# Nanobody mutations against a Rufibacter DUF1795 domain-containing protein

Target, the DUF1795 domain-containing protein from Rufibacter: MNRTYLIALLVPFLFAFAPPKLKKVTVAKNVALSIPQNFEVMPDDGIAREYPAARKPLGIYTSPDGQIDISVNQRESTFPANDLDMLLPFYKASIQRMFTEVQFLKEEKQKINGRDFLVYEFVSTVRDERSTRSLAPVRKYTLIQYTFLKGQMVIFSFNAPAQLQNQWQETARAVMATASVK

Starting nanobody (VHH), numbered sequentially along the chain: QVQLVESGGGSVQAGGSLRLSCAASGQISDIAVMGWFRQAPGKEREGVAALNLLDGQTYYADSVKGRFTVSLDNAKNTVYLQMNSLKPEDTALYYCAALESRDDTTSPGDILLYWGQGTQVTVSA

Backbone model:
Amino acid sequence: MNRTYLIALLVPFLFAFAPPKLKKVTVAKNVALSIPQNFEVMPDDGIAREYPAARKPLGIYTSPDGQIDISVNQRESTFPANDLDMLLPFYKASIQRMFTEVQFLKEEKQKINGRDFLVYEFVSTVRDERSTRSLAPVRKYTLIQYTFLKGQMVIFSFNAPAQLQNQWQETARAVMATASVK
Amino acid sequence: QVQLVESGGGSVQAGGSLRLSCAASGQISDIAVMGWFRQAPGKEREGVAALNLLDGQTYYADSVKGRFTVSLDNAKNTVYLQMNSLKPEDTALYYCAALESRDDTTSPGDILLYWGQGTQVTVSA
């Protein structure tokens, strides 16, 4: 074994910190995203169990072990489309309200594939404070982004258990950078 | 349900001041943001100022920054917009808006927005 290949053999662990190869999915006629190659479409019975019909997402993609999910949703927008900068506090507060605690890593407007998005990256905690028997808090890593159409918004969300953040953070950012809404 | 009632609109000469009030009532415990929007004749509605009730952070449109101040009277559940150094281009119908943050973790981005009926501000040259 050569000295260079001993260094290169340590480099095979670089695959542990490189994002997986991505595959493009057409979520809707005007909506596309690239997801990890081994991710699967959530089956209809799984979607029906987790999501009421009125709130059914355009697409749900999961890791084979079910720990990581990517969702795409389309909703009616109640805000004027030309006030994107003034929407930042509204969606930040919505996120803050959903969880016991939120630690923001990112809260900003970004241009992604020619379209403006509100982007939030955060770690959340949910505690059940009313239990006489304390359950462990649920902690999640989320990268979520919103873009706006005429009267509509499209929401891309990447969710992982917080203990998997370091493993998945680069992949989440890579996935979200491929979001396309036309 | 949440009800928003604006008051304090009126007519003033350029350089004058007005204070708008927005009183919130009903099921207000889940209100997370209160803000002000305006619509001038022939223009689209635009954001003016907002207050995040969870962290106290304030936000302003560039056109009003340094002239307008948003604040909260928590005891009265009332948000104010102090408008100083008013200009004719501030003439508009001013709306209060409130965001109810829903406690539904299965529907990310599901928000509920309430609007007041508006109060007219007219600034003459």

The site centres on a helical stretch of the target that includes Phe90, Ala93, Gln96 and Arg97, with a loop carrying Phe79 beside it. At the start, the nanobody's CDR1 and CDR2 lie against the helix, framework Phe37 meets target Phe79 and Phe90, and CDR3 reaches both aromatics as well as target Arg55. All structures and outcomes here are computed predictions, and no binding has been measured.

## 1. Leu99Ile

Leu99Ile, in CDR3, is predicted to be neutral. Isoleucine rests against target Phe90 as leucine does, so moving the branch of the side chain seems to matter little to this hydrophobic contact. The starting design is retained.

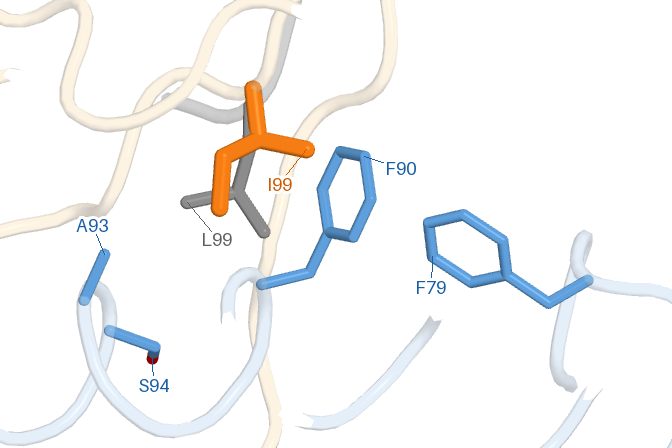
Leu99Ile beside target Phe79, Phe90, Ala93 and Ser94, with the old side chain gray, the new one orange and target residues blue. Here and below, any dashes link polar atoms that lie close in one sampled model; the discussion ignores those that don't recur across predictions.

## 2. Leu99Val

With Leu99Val, the model finds binding about as likely as before. The shorter valine still reaches target Phe90. Elsewhere, binder Val33 gains a contact with target Ala93 while binder Leu54 loses one. The starting design remains the best so far.

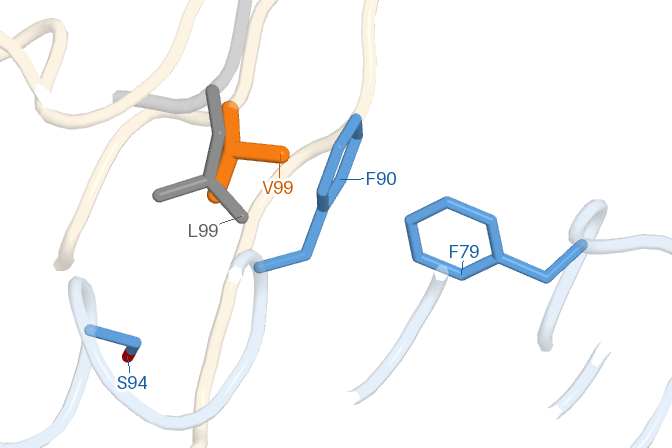
Leu99Val with target Phe79, Phe90 and Ser94.

## 3. Asp30Gly

Asp30Gly, in CDR1, also has a neutral predicted effect. The salt bridge to target Arg97 gives way to a hydrogen bond from the glycine backbone, which may compensate for it. The charge appears dispensable, but the mutation is not kept.

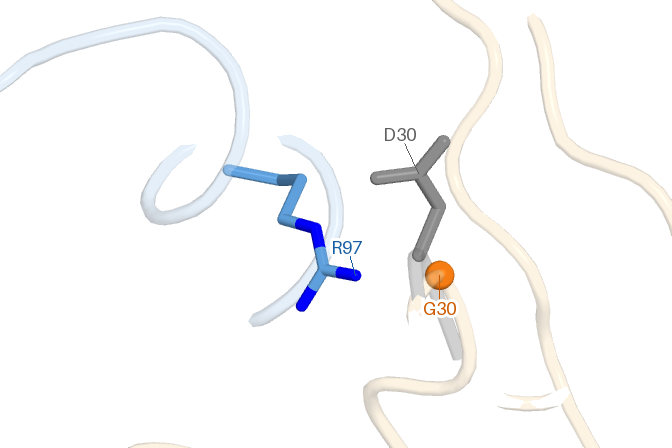
Asp30Gly with target Arg97.

## 4. Ile111Val

Ile111Val, in CDR3, is predicted to be beneficial. Isoleucine touches target Phe79 and Tyr91, whereas valine, one carbon smaller, touches only Tyr91. Binder Ser107 gains a hydrogen bond to target Asn73, though CDR2 loses bonds to target Lys92 and Gln96. The contacts do not clearly explain the gain; the smaller residue may let CDR3 settle better. This becomes the best design so far.

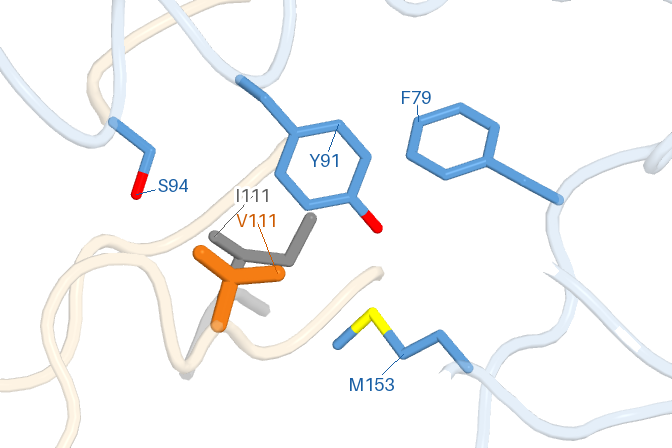
Ile111Val with target Phe79, Tyr91, Ser94 and Met153.

## 5. Ser101Glu

Ser101Glu, in CDR3, makes the nanobody less likely to bind, by the model. Serine sits against target Ser94 and Arg97 and hydrogen-bonds to the Ser94 backbone. Glutamate leaves Ser94 and lies along target Arg97 and Met98 without forming a salt bridge. A long, charged side chain probably fits poorly so close to the helix, and serine stays.

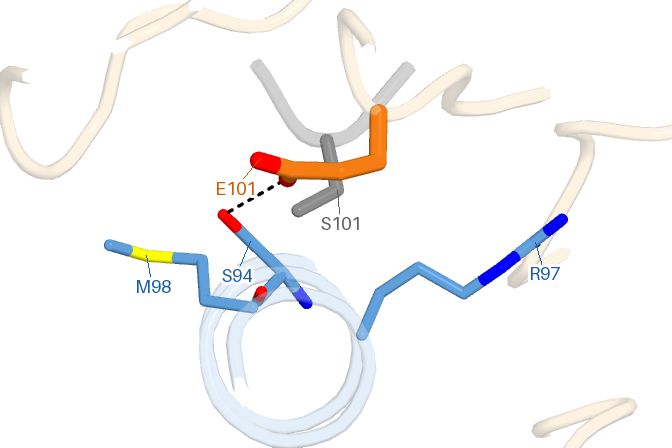
Ser101Glu with target Ser94, Arg97 and Met98.

## 6. Ala32His

The prediction for Ala32His, in CDR1, is deleterious. Alanine nestles against target Ala93 and Arg97. Histidine adds a hydrogen bond to Arg97 but loses Ala93, and the backbone of binder Gly47 loses its bond to target Asp83. The ring may be too bulky for this spot, so alanine is retained.

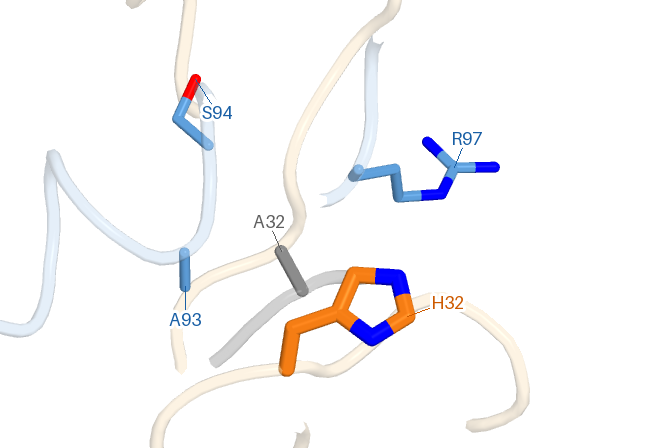
Ala32His with target Ala93, Ser94 and Arg97.

## 7. Leu113Ile

Leu113Ile, in CDR3, gives a variant that is more likely to bind, by the model. Leucine contacts target Thr78 and Phe79, while isoleucine keeps Phe79. Binder Pro108 now meets target Ile144, and the bond from binder Ser107 to target Asn73 disappears. The branched isoleucine may favor a better loop shape, though the contacts leave the cause open. It joins Val111 in the best design so far.

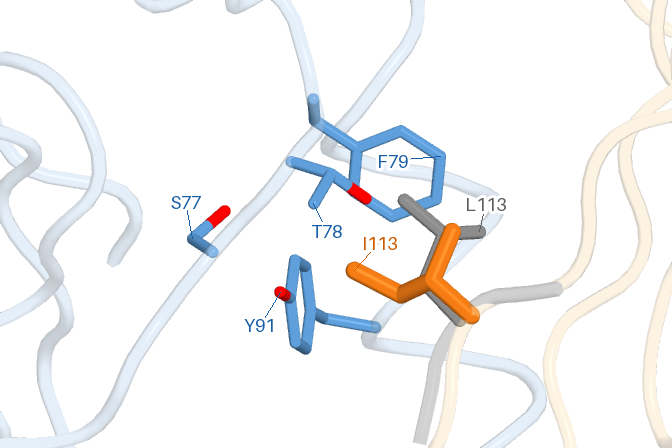
Leu113Ile with target Ser77, Thr78, Phe79 and Tyr91.

## 8. Leu53Thr

Leu53Thr, in CDR2, is predicted to be deleterious. Leucine has no consistent contact with the target, and threonine gains a hydrogen bond to target Arg97. However, binder Val33, Leu99 and Pro108 lose their packing with target Ala93, Tyr91 and Ile144, respectively. Leucine may support the nanobody's own loops, and it stays.

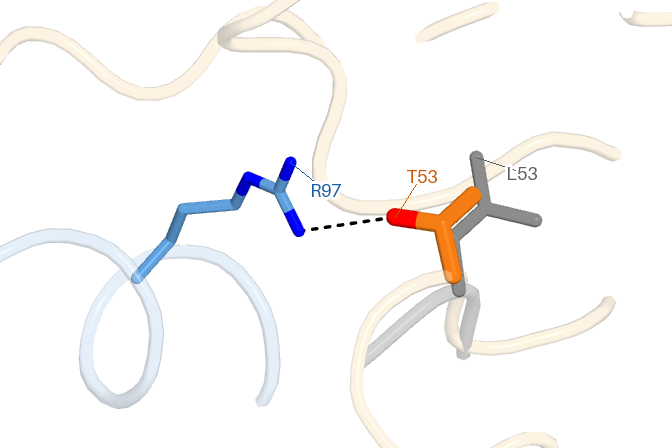
Leu53Thr with target Arg97.

## 9. Ala32Trp

Ala32Trp leaves the nanobody much less likely to bind, by the model. Tryptophan touches target Ser94 and Arg97 but gives up alanine's contact with Ala93, and binder Leu99 comes away from target Tyr91 and Ser94. Together with histidine, this suggests a tight space where larger rings disturb the fit against the helix. The mutation is discarded.

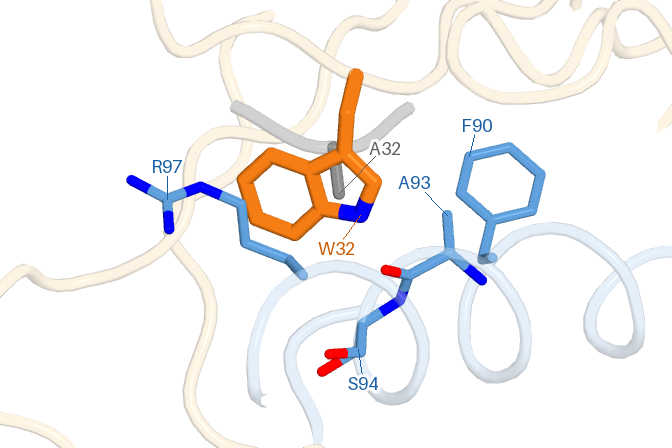
Ala32Trp with target Phe90, Ala93, Ser94 and Arg97.

## 10. Asp104Leu

For Asp104Leu, in CDR3, the predicted effect is strongly deleterious. Aspartate only grazes target Met98, and leucine packs against it. Yet binder Ala32 and Val33 both lose target Ala93, and binder Leu99 loses target Tyr91. The new hydrophobic contact seems to come at the expense of the fit along the helix, so aspartate stays.

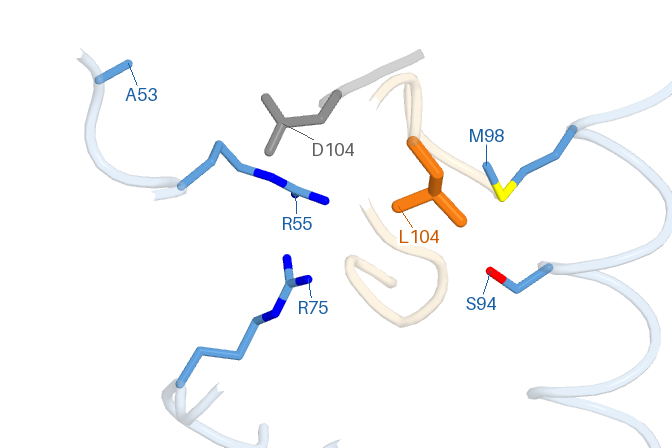
Asp104Leu with target Ala53, Arg55, Arg75, Ser94 and Met98.

## 11. Asp104Phe

Asp104Phe is also predicted to be deleterious, though less severely. The ring reaches target Met98 and Phe99, but binder Leu99 again loses target Tyr91, and binder Pro108 loses target Ile144. Since both hydrophobic replacements gain local contact and fare worse, aspartate may help CDR3 keep its shape. The best design so far is unchanged.

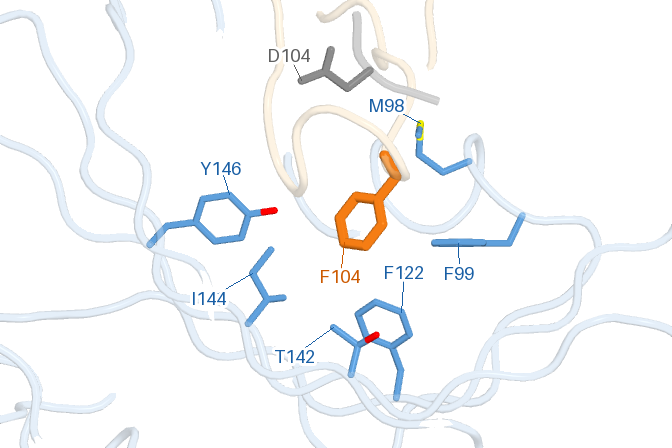
Asp104Phe with target Met98, Phe99, Phe122, Ile144 and Tyr146, the old binder overlaid on the new pose.

## 12. Leu54Arg

By the model, Leu54Arg in CDR2 makes binding much more likely. Leucine simply leans on target Gln96 and Arg97. Arginine keeps the Gln96 contact and hydrogen-bonds to the backbone of target Gln96, Phe99 and Thr100. Carbonyl oxygens at the end of a helix are good partners for its positive guanidinium group, which plausibly explains the gain. In CDR3, Ser101 and Ser107 also gain hydrogen bonds to target Ser94 and Arg75, respectively. Arg54 is carried forward with Val111 and Ile113.

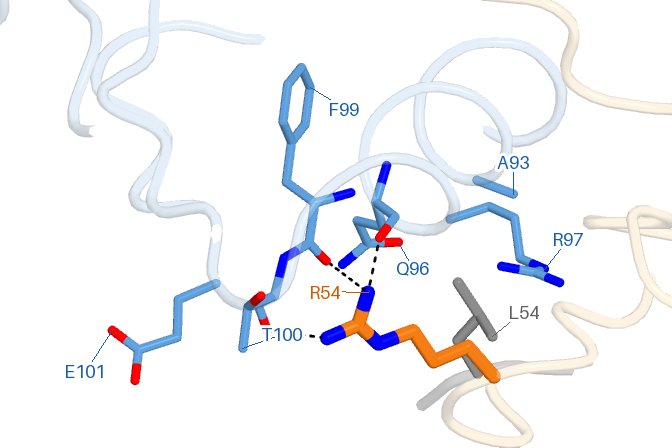
Leu54Arg with target Ala93, Gln96, Arg97, Phe99, Thr100 and Glu101.

## 13. Asn52Tyr

Asn52Tyr, in CDR2, is predicted to be strongly deleterious. Asparagine hydrogen-bonds to target Gln96. With tyrosine, the model cannot place the nanobody reliably, so there are no new contacts to interpret. Crowding by the large ring is one possible cause. Asparagine is retained.

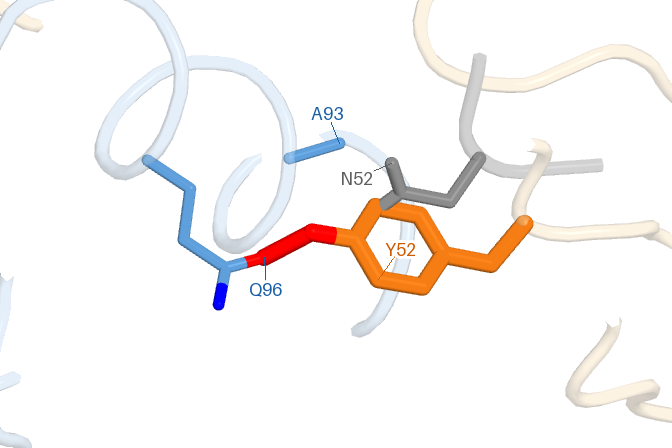
Asn52Tyr with target Ala93 and Gln96.

## 14. Ser101Val

Ser101Val comes out neutral in the prediction. Valine loses serine's hydrogen bonds to target Ser94 but still packs against Ser94 and Arg97. Binder Pro108 gains target Met98 and Ile144, while binder Ser107 loses its bonds to target Arg55 and Arg75. Compared with glutamate, this suggests that a compact, uncharged side chain matters more than the hydroxyl. The best design so far keeps serine.

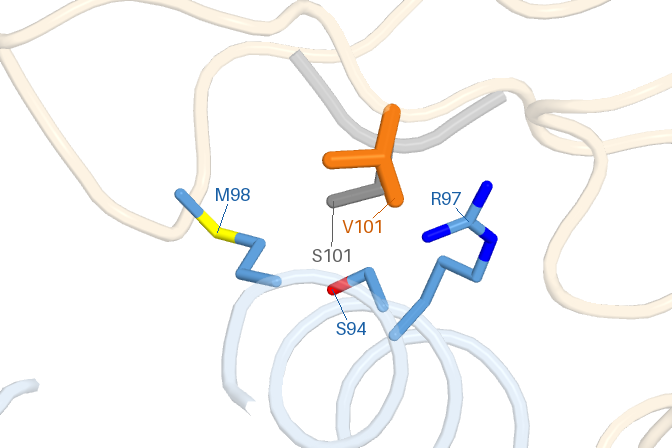
Ser101Val with target Ser94, Arg97 and Met98.

## 15. Leu99Ile

Leu99Ile, now made alongside Arg54, Val111 and Ile113, has a strongly deleterious predicted effect. In this design leucine contacts target Phe79, Phe90, Tyr91 and Ser94, and isoleucine holds only the two phenylalanines. Binder Phe37 also loses target Met86, and new polar contacts from CDR3 to target Asn73 and Arg75 do not compensate. The same mutation is neutral in variant 1, where leucine's only partner is Phe90, so shape probably matters more once the residue is closely surrounded. Leucine stays.

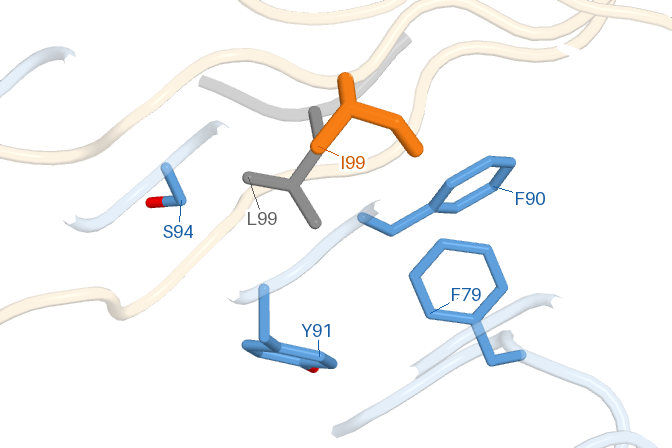
Leu99Ile with target Phe79, Phe90, Tyr91 and Ser94.

## 16. Gly109Tyr

Gly109Tyr, in CDR3, leaves the modelled likelihood of binding about the same. Glycine bonds through its backbone to target Tyr146. Tyrosine instead hydrogen-bonds to target Asn73 and lies across the strands at Arg75, Ile144, Tyr146 and Ile155. Meanwhile, binder Ser101, Thr106 and Ser107 lose interactions with target Ser94, Tyr51 and Arg55, respectively. Gains and losses appear to cancel, and the mutation is not kept.

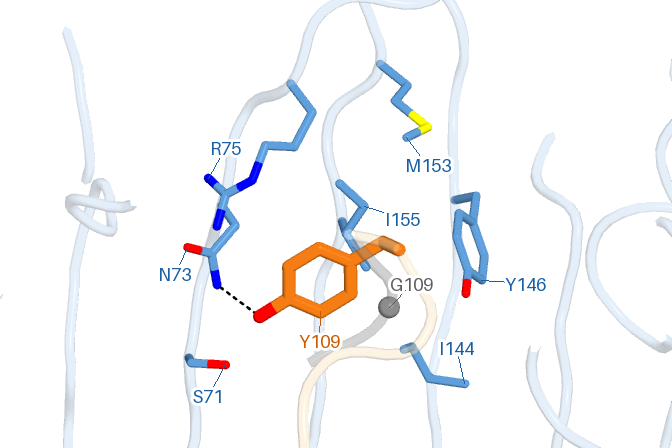
Gly109Tyr with target Asn73, Arg75, Ile144, Tyr146 and Ile155.

## The final design and what the target wants

The best design overall comes from variant 12 and carries Leu54Arg, Ile111Val and Leu113Ile. It is much more likely to bind than the starting nanobody, by the model, and its interface is predicted with confidence.

Final nanobody: QVQLVESGGGSVQAGGSLRLSCAASGQISDIAVMGWFRQAPGKEREGVAALNLRDGQTYYADSVKGRFTVSLDNAKNTVYLQMNSLKPEDTALYYCAALESRDDTTSPGDVLIYWGQGTQVTVSA

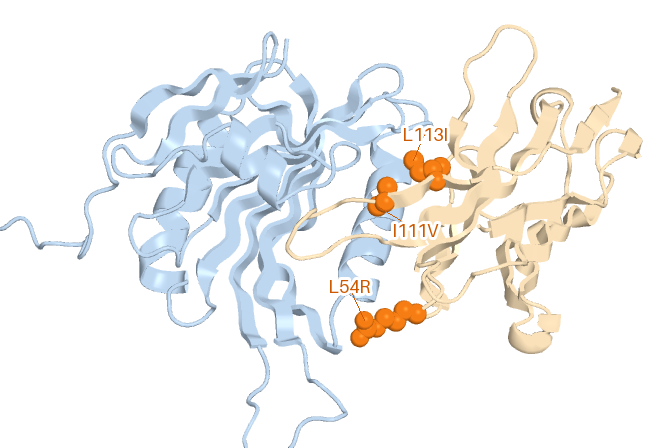
The whole final complex, with the target pale blue, the binder pale orange and the side chains at mutated positions 54, 111 and 113 as orange spheres.

The predictions favor a closely fitted hydrophobic core over target Phe79, Phe90 and Tyr91. The binder supplies it through Val33, Phe37, Leu99, Val111, Ile113 and Trp115. Valine is preferred to isoleucine at 111 and isoleucine to leucine at 113, and with the final mutations in place, position 99 favors leucine over isoleucine.

Along the target helix, the predictions favor small binder residues: alanine at 32, and serine or valine at 101. Asn52 pairs with target Gln96, and arginine at binder position 54, bonding to the backbone where the helix ends, gives the largest predicted gain. On the other flank, binder Ser107 and Asp110 offer polar and acidic partners to target Arg55 and Arg75, although Asp110 is untested by mutation.

The predictions argue against rings at binder positions 32 and 52, glutamate at 101, threonine at 53, and leucine or phenylalanine at 104. Several of these add a contact yet fare worse, so the model appears to reward a new interaction only when the surrounding fit holds.